Scientist: We have a 119-residue nanobody designed against an Rrf2 family regulator, a nitric oxide-sensitive transcriptional repressor from Alphaproteobacteria.

The target is: MRLTKFTDYSLRVLMYAAMHEDRLVTIEETAEINAISRAHVKKVVMSLTRQGYLRGQRGRSGGFTLAMHPSQINLGKLIRQTEPDFRLVECLGPDNACALTPVCRLPRMMKRALAAFVAVFDAHTLADAITGKVTL

The starting nanobody is: QVQLVESGGGLVQPGGSLRLSCAASGSTSYLGRMGWYRQAPGEQRESVASMSSLGIIKYADSVKGRFTISRDNAKNTVALQMNSLKPEDTAVYYCHAVSYPGGRRYRYWGQGTQVTVSS

This is the structural model for those sequences.
Amino acid sequence: MRLTKFTDYSLRVLMYAAMHEDRLVTIEETAEINAISRAHVKKVVMSLTRQGYLRGQRGRSGGFTLAMHPSQINLGKLIRQTEPDFRLVECLGPDNACALTPVCRLPRMMKRALAAFVAVFDAHTLADAITGKVTL
Amino acid sequence: QVQLVESGGGLVQPGGSLRLSCAASGSTSYLGRMGWYRQAPGEQRESVASMSSLGIIKYADSVKGRFTISRDNAKNTVALQMNSLKPEDTAVYYCHAVSYPGGRRYRYWGQGTQVTVSS
Repeated sequence: MRLTKFTDYSLRVLMYAAMHEDRLVTIEETAEINAISRAHVKKVVMSLTRQGYLRGQRGRSGGFTLAMHPSQINLGKLIRQTEPDFRLVECLGPDNACALTPVCRLPRMMKRALAAFVAVFDAHTLADAITGKVTL
Repeated sequence: QVQLVESGGGLVQPGGSLRLSCAASGSTSYLGRMGWYRQAPGEQRESVASMSSLGIIKYADSVKGRFTISRDNAKNTVALQMNSLKPEDTAVYYCHAVSYPGGRRYRYWGQGTQVTVSS
């Protein structure tokens, strides 16, 4: 199972903003430090702002900051918002053509596995992911 | 509504030490980064050292190795141990904090405390 690039980029953008709480950060610097295109960072910032994780200021001197303390950013909620579909196998999708579905227990097992995966992140915040003394 | 109160400034000889302290009060439930800025006469206010609630530390290059920041999240205090002080460290030192009440980021400043390094 692999999380999308959008989820990965969302985490990177949030972590970077959490490291620089003392100022606005720009799309340009965020893209540079993370080696991600400016277009991708812009899309991520727009999505995270719409969802309430970031707050932006417009203009050439603009940028963004966290809108929430890192301890208020639940990772399970974030992942659900940035992962449109958690489909592990064909059996969980609307186009399931498996002939064994009526007698197969794999779809139920897969749903439980996904629930367990997300439940780990439900117990953690962005603050938990950034723990430790770090000097920049 | 966060209030920041500094203490510990004063006059010291070159090579001496001082310890600054800052306590935050008021609406402190979601305090983020806390730290210190300084301003010498005729100069822009500059960042000296800061620490996030997560333990992420920043130092200005001019103070690395001489100044040490520490923080107590339970008491909402931040301290700056300033060793090997130089005349160029002379400035008013301001406590600074960020907080996130109501989904907005706010910045707060203390009243400032004078640090003078002179023979």

Numbering runs sequentially along each chain, with no antibody scheme. How does the nanobody sit?

Colleague: All structures and outcomes here come from computation, not measurement. The nanobody's CDR2 pairs its backbone with the target's tail at V134 and L136, and lays its own L54 and I56 on a largely nonpolar patch. CDR1 and CDR3 meet two target stretches, M19 to D22 and T65 to Q72.

Scientist: What does S99R in CDR3 do?

Colleague: The mutant scores below the starting design, which remains our reference, the best so far. Binder S99 has no lasting contact with the target, and the arginine mutant cannot be placed reliably, so contacts offer no explanation.

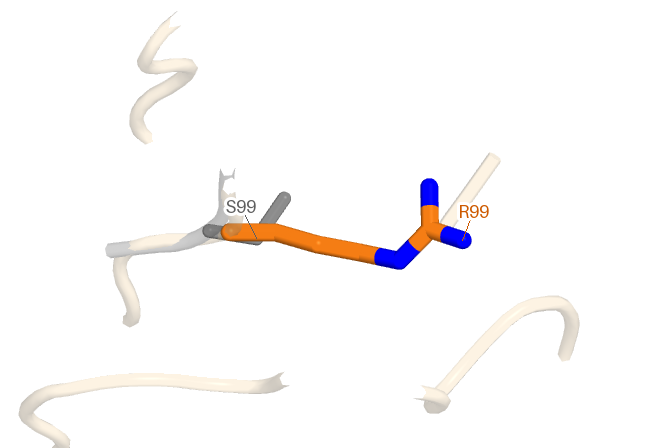
S99R has no target residue near enough to draw; in close-ups, the old side chain is gray, the new one orange and target residues blue. Only one of the repeated predictions is pictured each time, with dashes for its possible hydrogen bonds; the description keeps to bonds found in a majority of the models.

Scientist: And reversing a charge in CDR2, with K58E?

Colleague: The calculation disfavors it. Binder K58 forms a salt bridge with target D22, hydrogen-bonds to H20 and rests against H20 and L136. The mutant's position is uncertain, but facing D22 with another negative charge probably costs more than is gained near the target's positive R23.

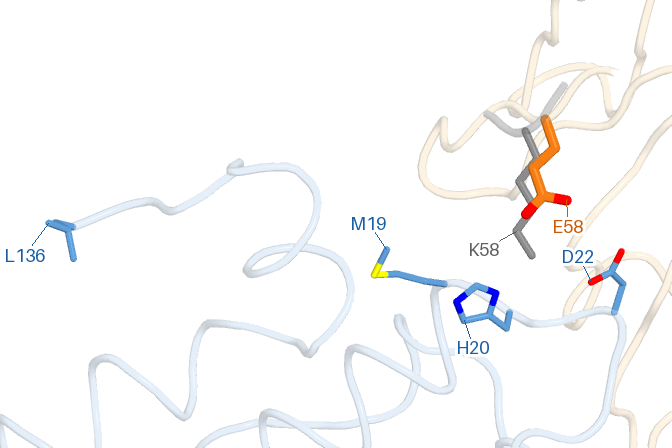
K58E is shown with target M19, H20, D22 and L136.

Scientist: What about R107Q in CDR3?

Colleague: The modelled interaction gets much stronger, and this becomes the reference. Arginine and glutamine both only graze target D22, so the contacts do not account for the gain. Less repulsion within an arginine-rich CDR3 is one possibility.

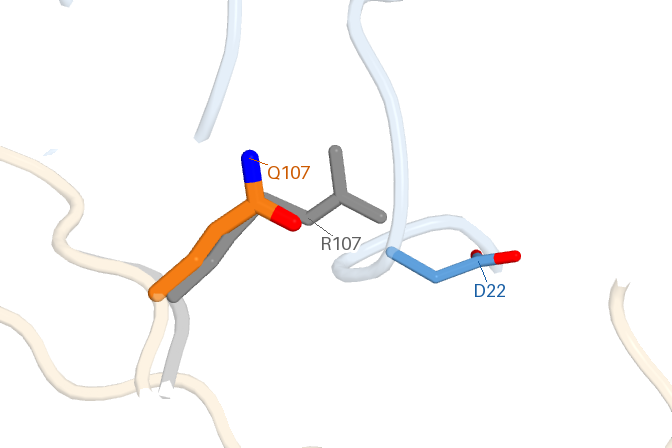
R107Q is shown beside target D22.

Scientist: Suppose CDR1 gets the same swap, R33Q.

Colleague: That scores below the reference. Binder R33 lies against target E21 and D22, hydrogen-bonds to the backbone of M19, and bonds to E21 through its own backbone. The shorter glutamine still touches both acids but loses those hydrogen bonds, which likely explains the drop. Elsewhere, binder K58 settles against target D22, while binder R104 slips off target R55.

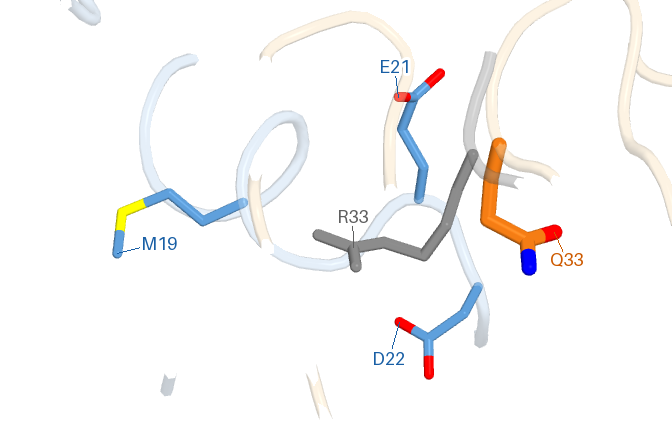
R33Q is shown with target M19, E21 and D22.

Scientist: How does S99R fare now that R107Q is present?

Colleague: It scores far below the reference. Again the serine has no stable target contact to lose, and the mutant has no dependable placement, so the cause is unclear.

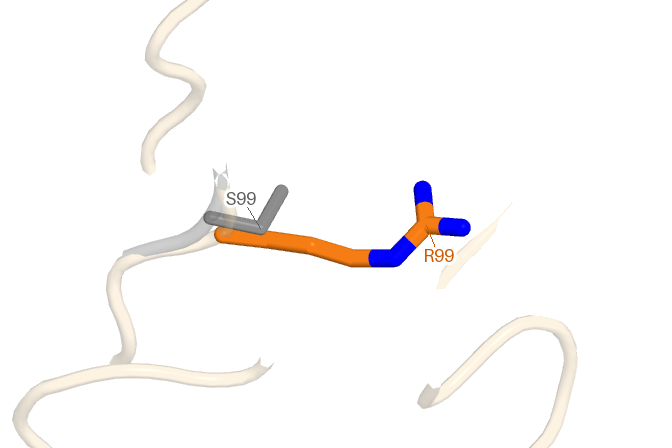
S99R is shown with no target residue close enough to draw.

Scientist: What happens with Y30N/L54I, in CDR1 and CDR2?

Colleague: The calculation strongly disfavors the pair. Binder Y30 rests on target H69 and Q72, and binder L54 fits against target P70, A127 and I130. Asparagine lacks the broad ring, and isoleucine branches closer to the backbone, so either could spoil a fit. The mutant's arrangement is unresolved, and neither swap can be singled out.

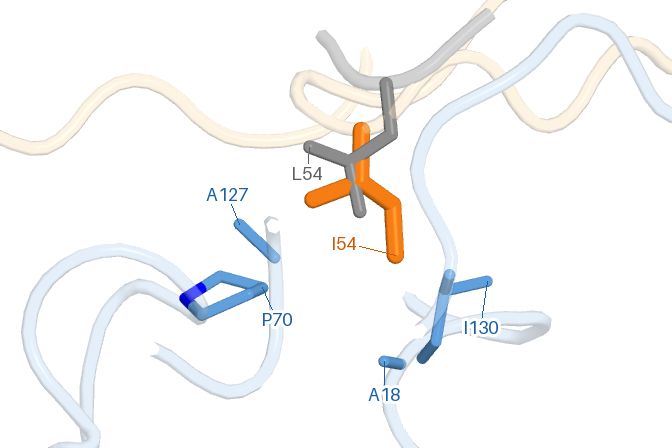
L54I is shown with target A18, P70, A127 and I130.

Scientist: And adding a methyl group in CDR2, with G55A?

Colleague: It scores about level with the reference, so glycine stays. Binder G55 makes backbone hydrogen bonds with target K133 and V134. Alanine keeps the bond to V134 and leans on K133 instead of bonding to it, apparently an even trade.

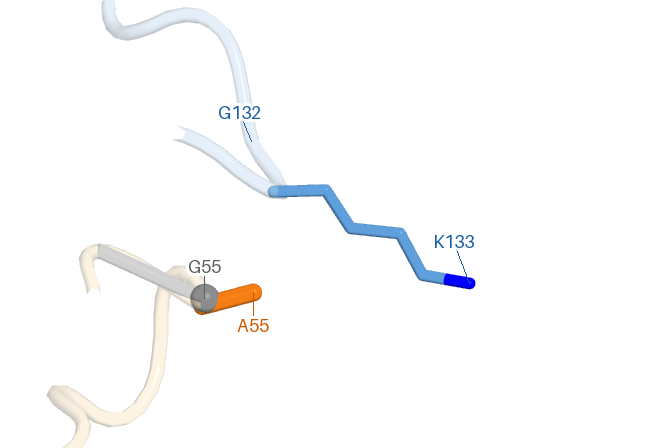
G55A is shown with target G132 and K133.

Scientist: What about S53D/S99R, in CDR2 and CDR3?

Colleague: This mutant scores above the reference, and both swaps are carried forward. Binder D53 keeps the serine's hydrogen bond to target H69, though it sits near the like-charged E21. R99 finds no lasting partner on the target. Elsewhere, binder Y37 bonds to the backbone of target D22, and binder H96 touches that residue. Target A67 gains a backbone hydrogen bond with binder R104 and loses contact with binder Y100.

Since S99R alone is strongly disfavored on the same reference, aspartate makes the difference when R99 is present, perhaps as a good partner for the histidine. Without S53D alone, we cannot tell whether R99 contributes.

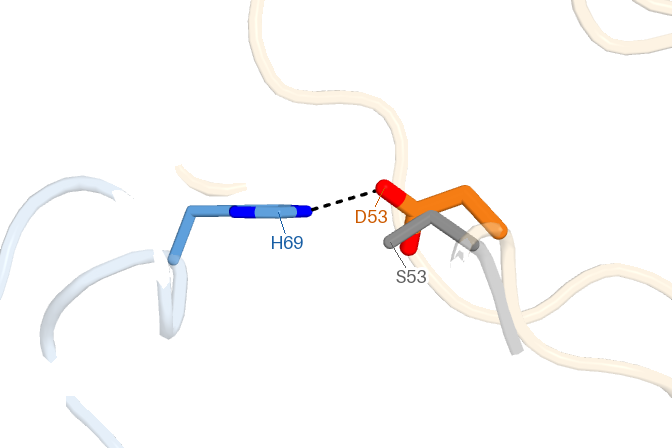
S53D is shown beside target H69.

Scientist: How does S52R/R104Y, in the same loops, compare?

Colleague: It falls far below the reference, with no trustworthy placement. Binder S52 only brushes target E21, and arginine may be too bulky there. Binder R104 lies against target R55 and pairs its backbone with A67, which tyrosine might disturb. Either swap could be responsible.

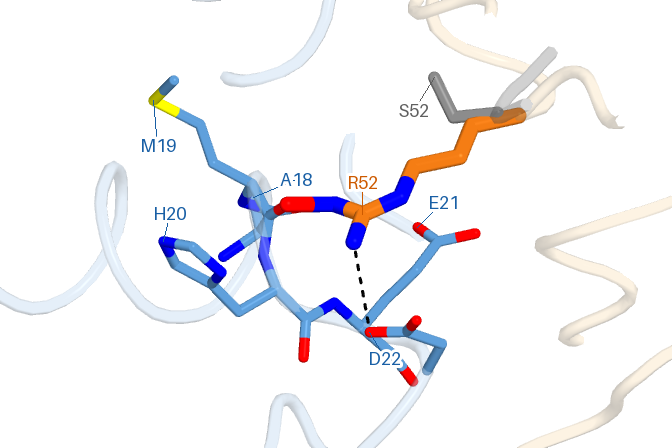
S52R is shown with target A18, M19, H20, E21 and D22.

Scientist: What does P101A do in CDR3?

Colleague: The modelled interaction gets stronger, making this the reference. Neither proline nor alanine touches the target consistently, so the effect looks indirect: removing the proline ring may let the loop settle differently. Binder D53 now presses against target H69, and the backbone of target D22 gains a hydrogen bond from binder R105 while losing the one from binder Y37.

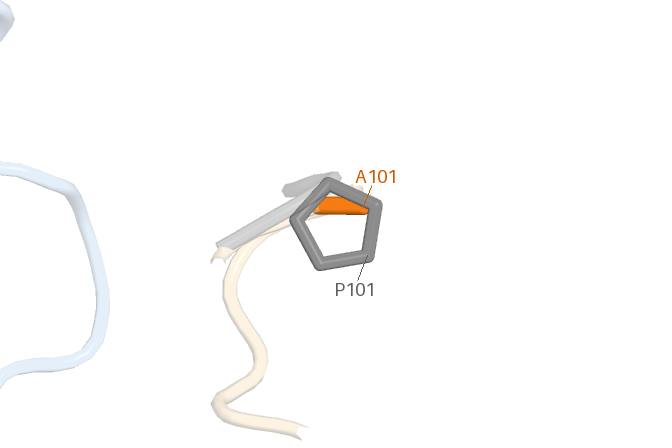
P101A is shown with no target residue within drawing range.

Scientist: And back in CDR2, D53H?

Colleague: The calculation disfavors it. Histidine still touches target H69 but gives up the hydrogen bond, which may matter more than relieving the repulsion from target E21. The backbone of binder L31 picks up a bond to H69, but binder V98 leaves E21 and binder R104 loses its backbone bond with target A67.

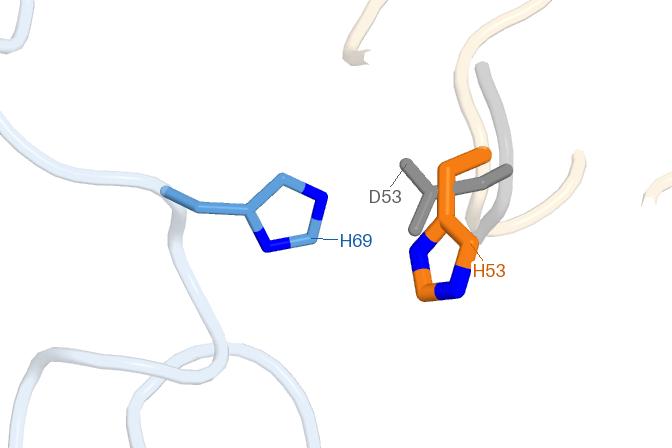
D53H is shown next to target H69.

Scientist: What about R104N in CDR3?

Colleague: The modelled interaction is essentially unchanged, and the reference keeps arginine. Asparagine replaces a like-charged contact with target R55 by a hydrogen bond, and retains the backbone bond with target A67. The better polar match may simply offset the lost packing.

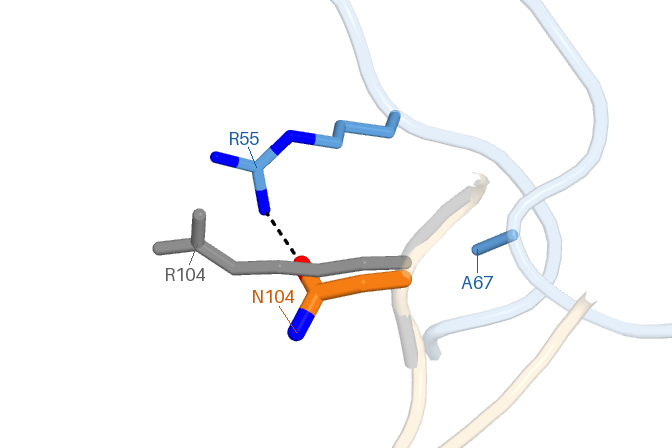
R104N is shown with target R55 and A67.

Scientist: How does G55E/Y100M, in CDR2 and CDR3, come out?

Colleague: The modelled interaction gets much weaker. Binder M100 covers target E21, L66, M68 and H69 as tyrosine does, but lacks the hydroxyl for a hydrogen bond to E21. Binder G55 only skims the target's tail in this reference, whereas E55 rests on K133 and pairs its backbone with V134.

Binder R33 gains a salt bridge with target E21, and binder V98 meets D22. Against that, binder D53 no longer presses on H69, and binder R104 loses its packing against R55 and its bond with A67. The missing hydroxyl is a plausible cause, but these swaps are not tested separately.

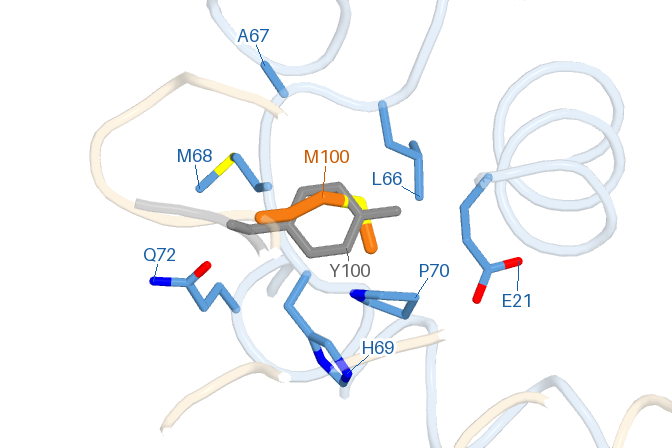
Y100M is shown with target residues including E21, L66, M68 and H69.

Scientist: And the neighbouring CDR2 swaps D53Y/L54D?

Colleague: Together they score far below the reference. Binder Y53 touches target H69 without a hydrogen bond, and binder D54 keeps target A127 but loses P70 and I130. Binder R104 and R105 also lose their bonds to the backbones of target A67 and D22, although binder K58 is no longer near the like-charged target R23. A charge on a nonpolar patch is probably costly, but either swap may contribute.

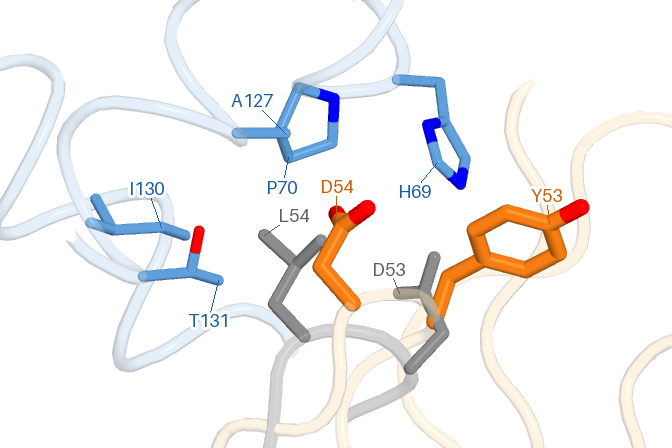
D53Y/L54D is shown with target H69, P70, A127, I130 and T131.

Scientist: What does Y59F do in CDR2?

Colleague: It scores about the same as the reference, so tyrosine stays. Both rings lie against target T135, suggesting that the hydroxyl adds little.

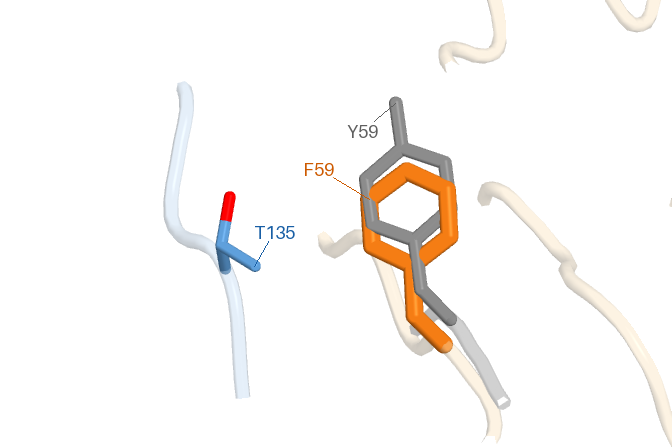
Y59F is shown beside target T135.

Scientist: Which design is best overall?

Colleague: The one carrying S53D/S99R/P101A/R107Q, which scores far above the start and has a confidently predicted interface.

Its sequence is: QVQLVESGGGLVQPGGSLRLSCAASGSTSYLGRMGWYRQAPGEQRESVASMSDLGIIKYADSVKGRFTISRDNAKNTVALQMNSLKPEDTAVYYCHAVRYAGGRRYQYWGQGTQVTVSS

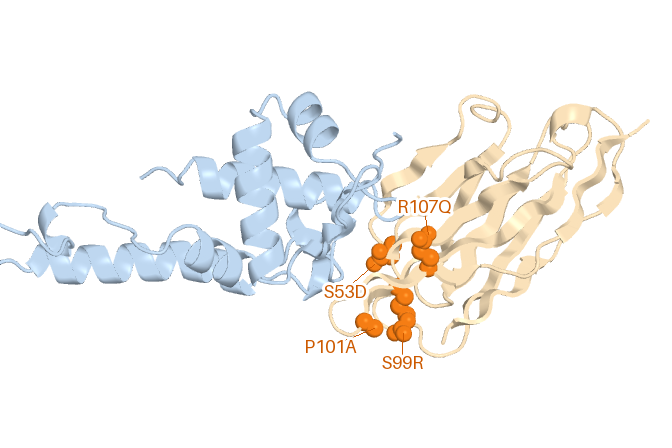
The final complex shows the target in pale blue and the binder in pale orange, with side chains that differ from the start as orange spheres.

Scientist: So what does this target want from a binder?

Colleague: Along the target's M19 to D22 stretch, the predictions favor long, positive hydrogen-bond donors at binder positions 33 and 58. At target H69, they favor a small hydrogen-bonding partner at binder 53, with aspartate preferred when R99 is present. The best design also keeps aromatic Y30 and Y100 beside that histidine and L54 on the nonpolar patch, though those three change only in paired swaps. Binder I56, the I57 backbone and a ring at 59 hold the target's tail.

In CDR3, the calculation favors alanine at 101 and glutamine at 107 despite little direct contact. It tolerates G55A, Y59F and R104N individually. It disfavors an acid at 58, glutamine at 33, histidine at 53 and arginine at 99 with serine still at 53. Less certainly, it argues against bulk at 52 and charge at 54.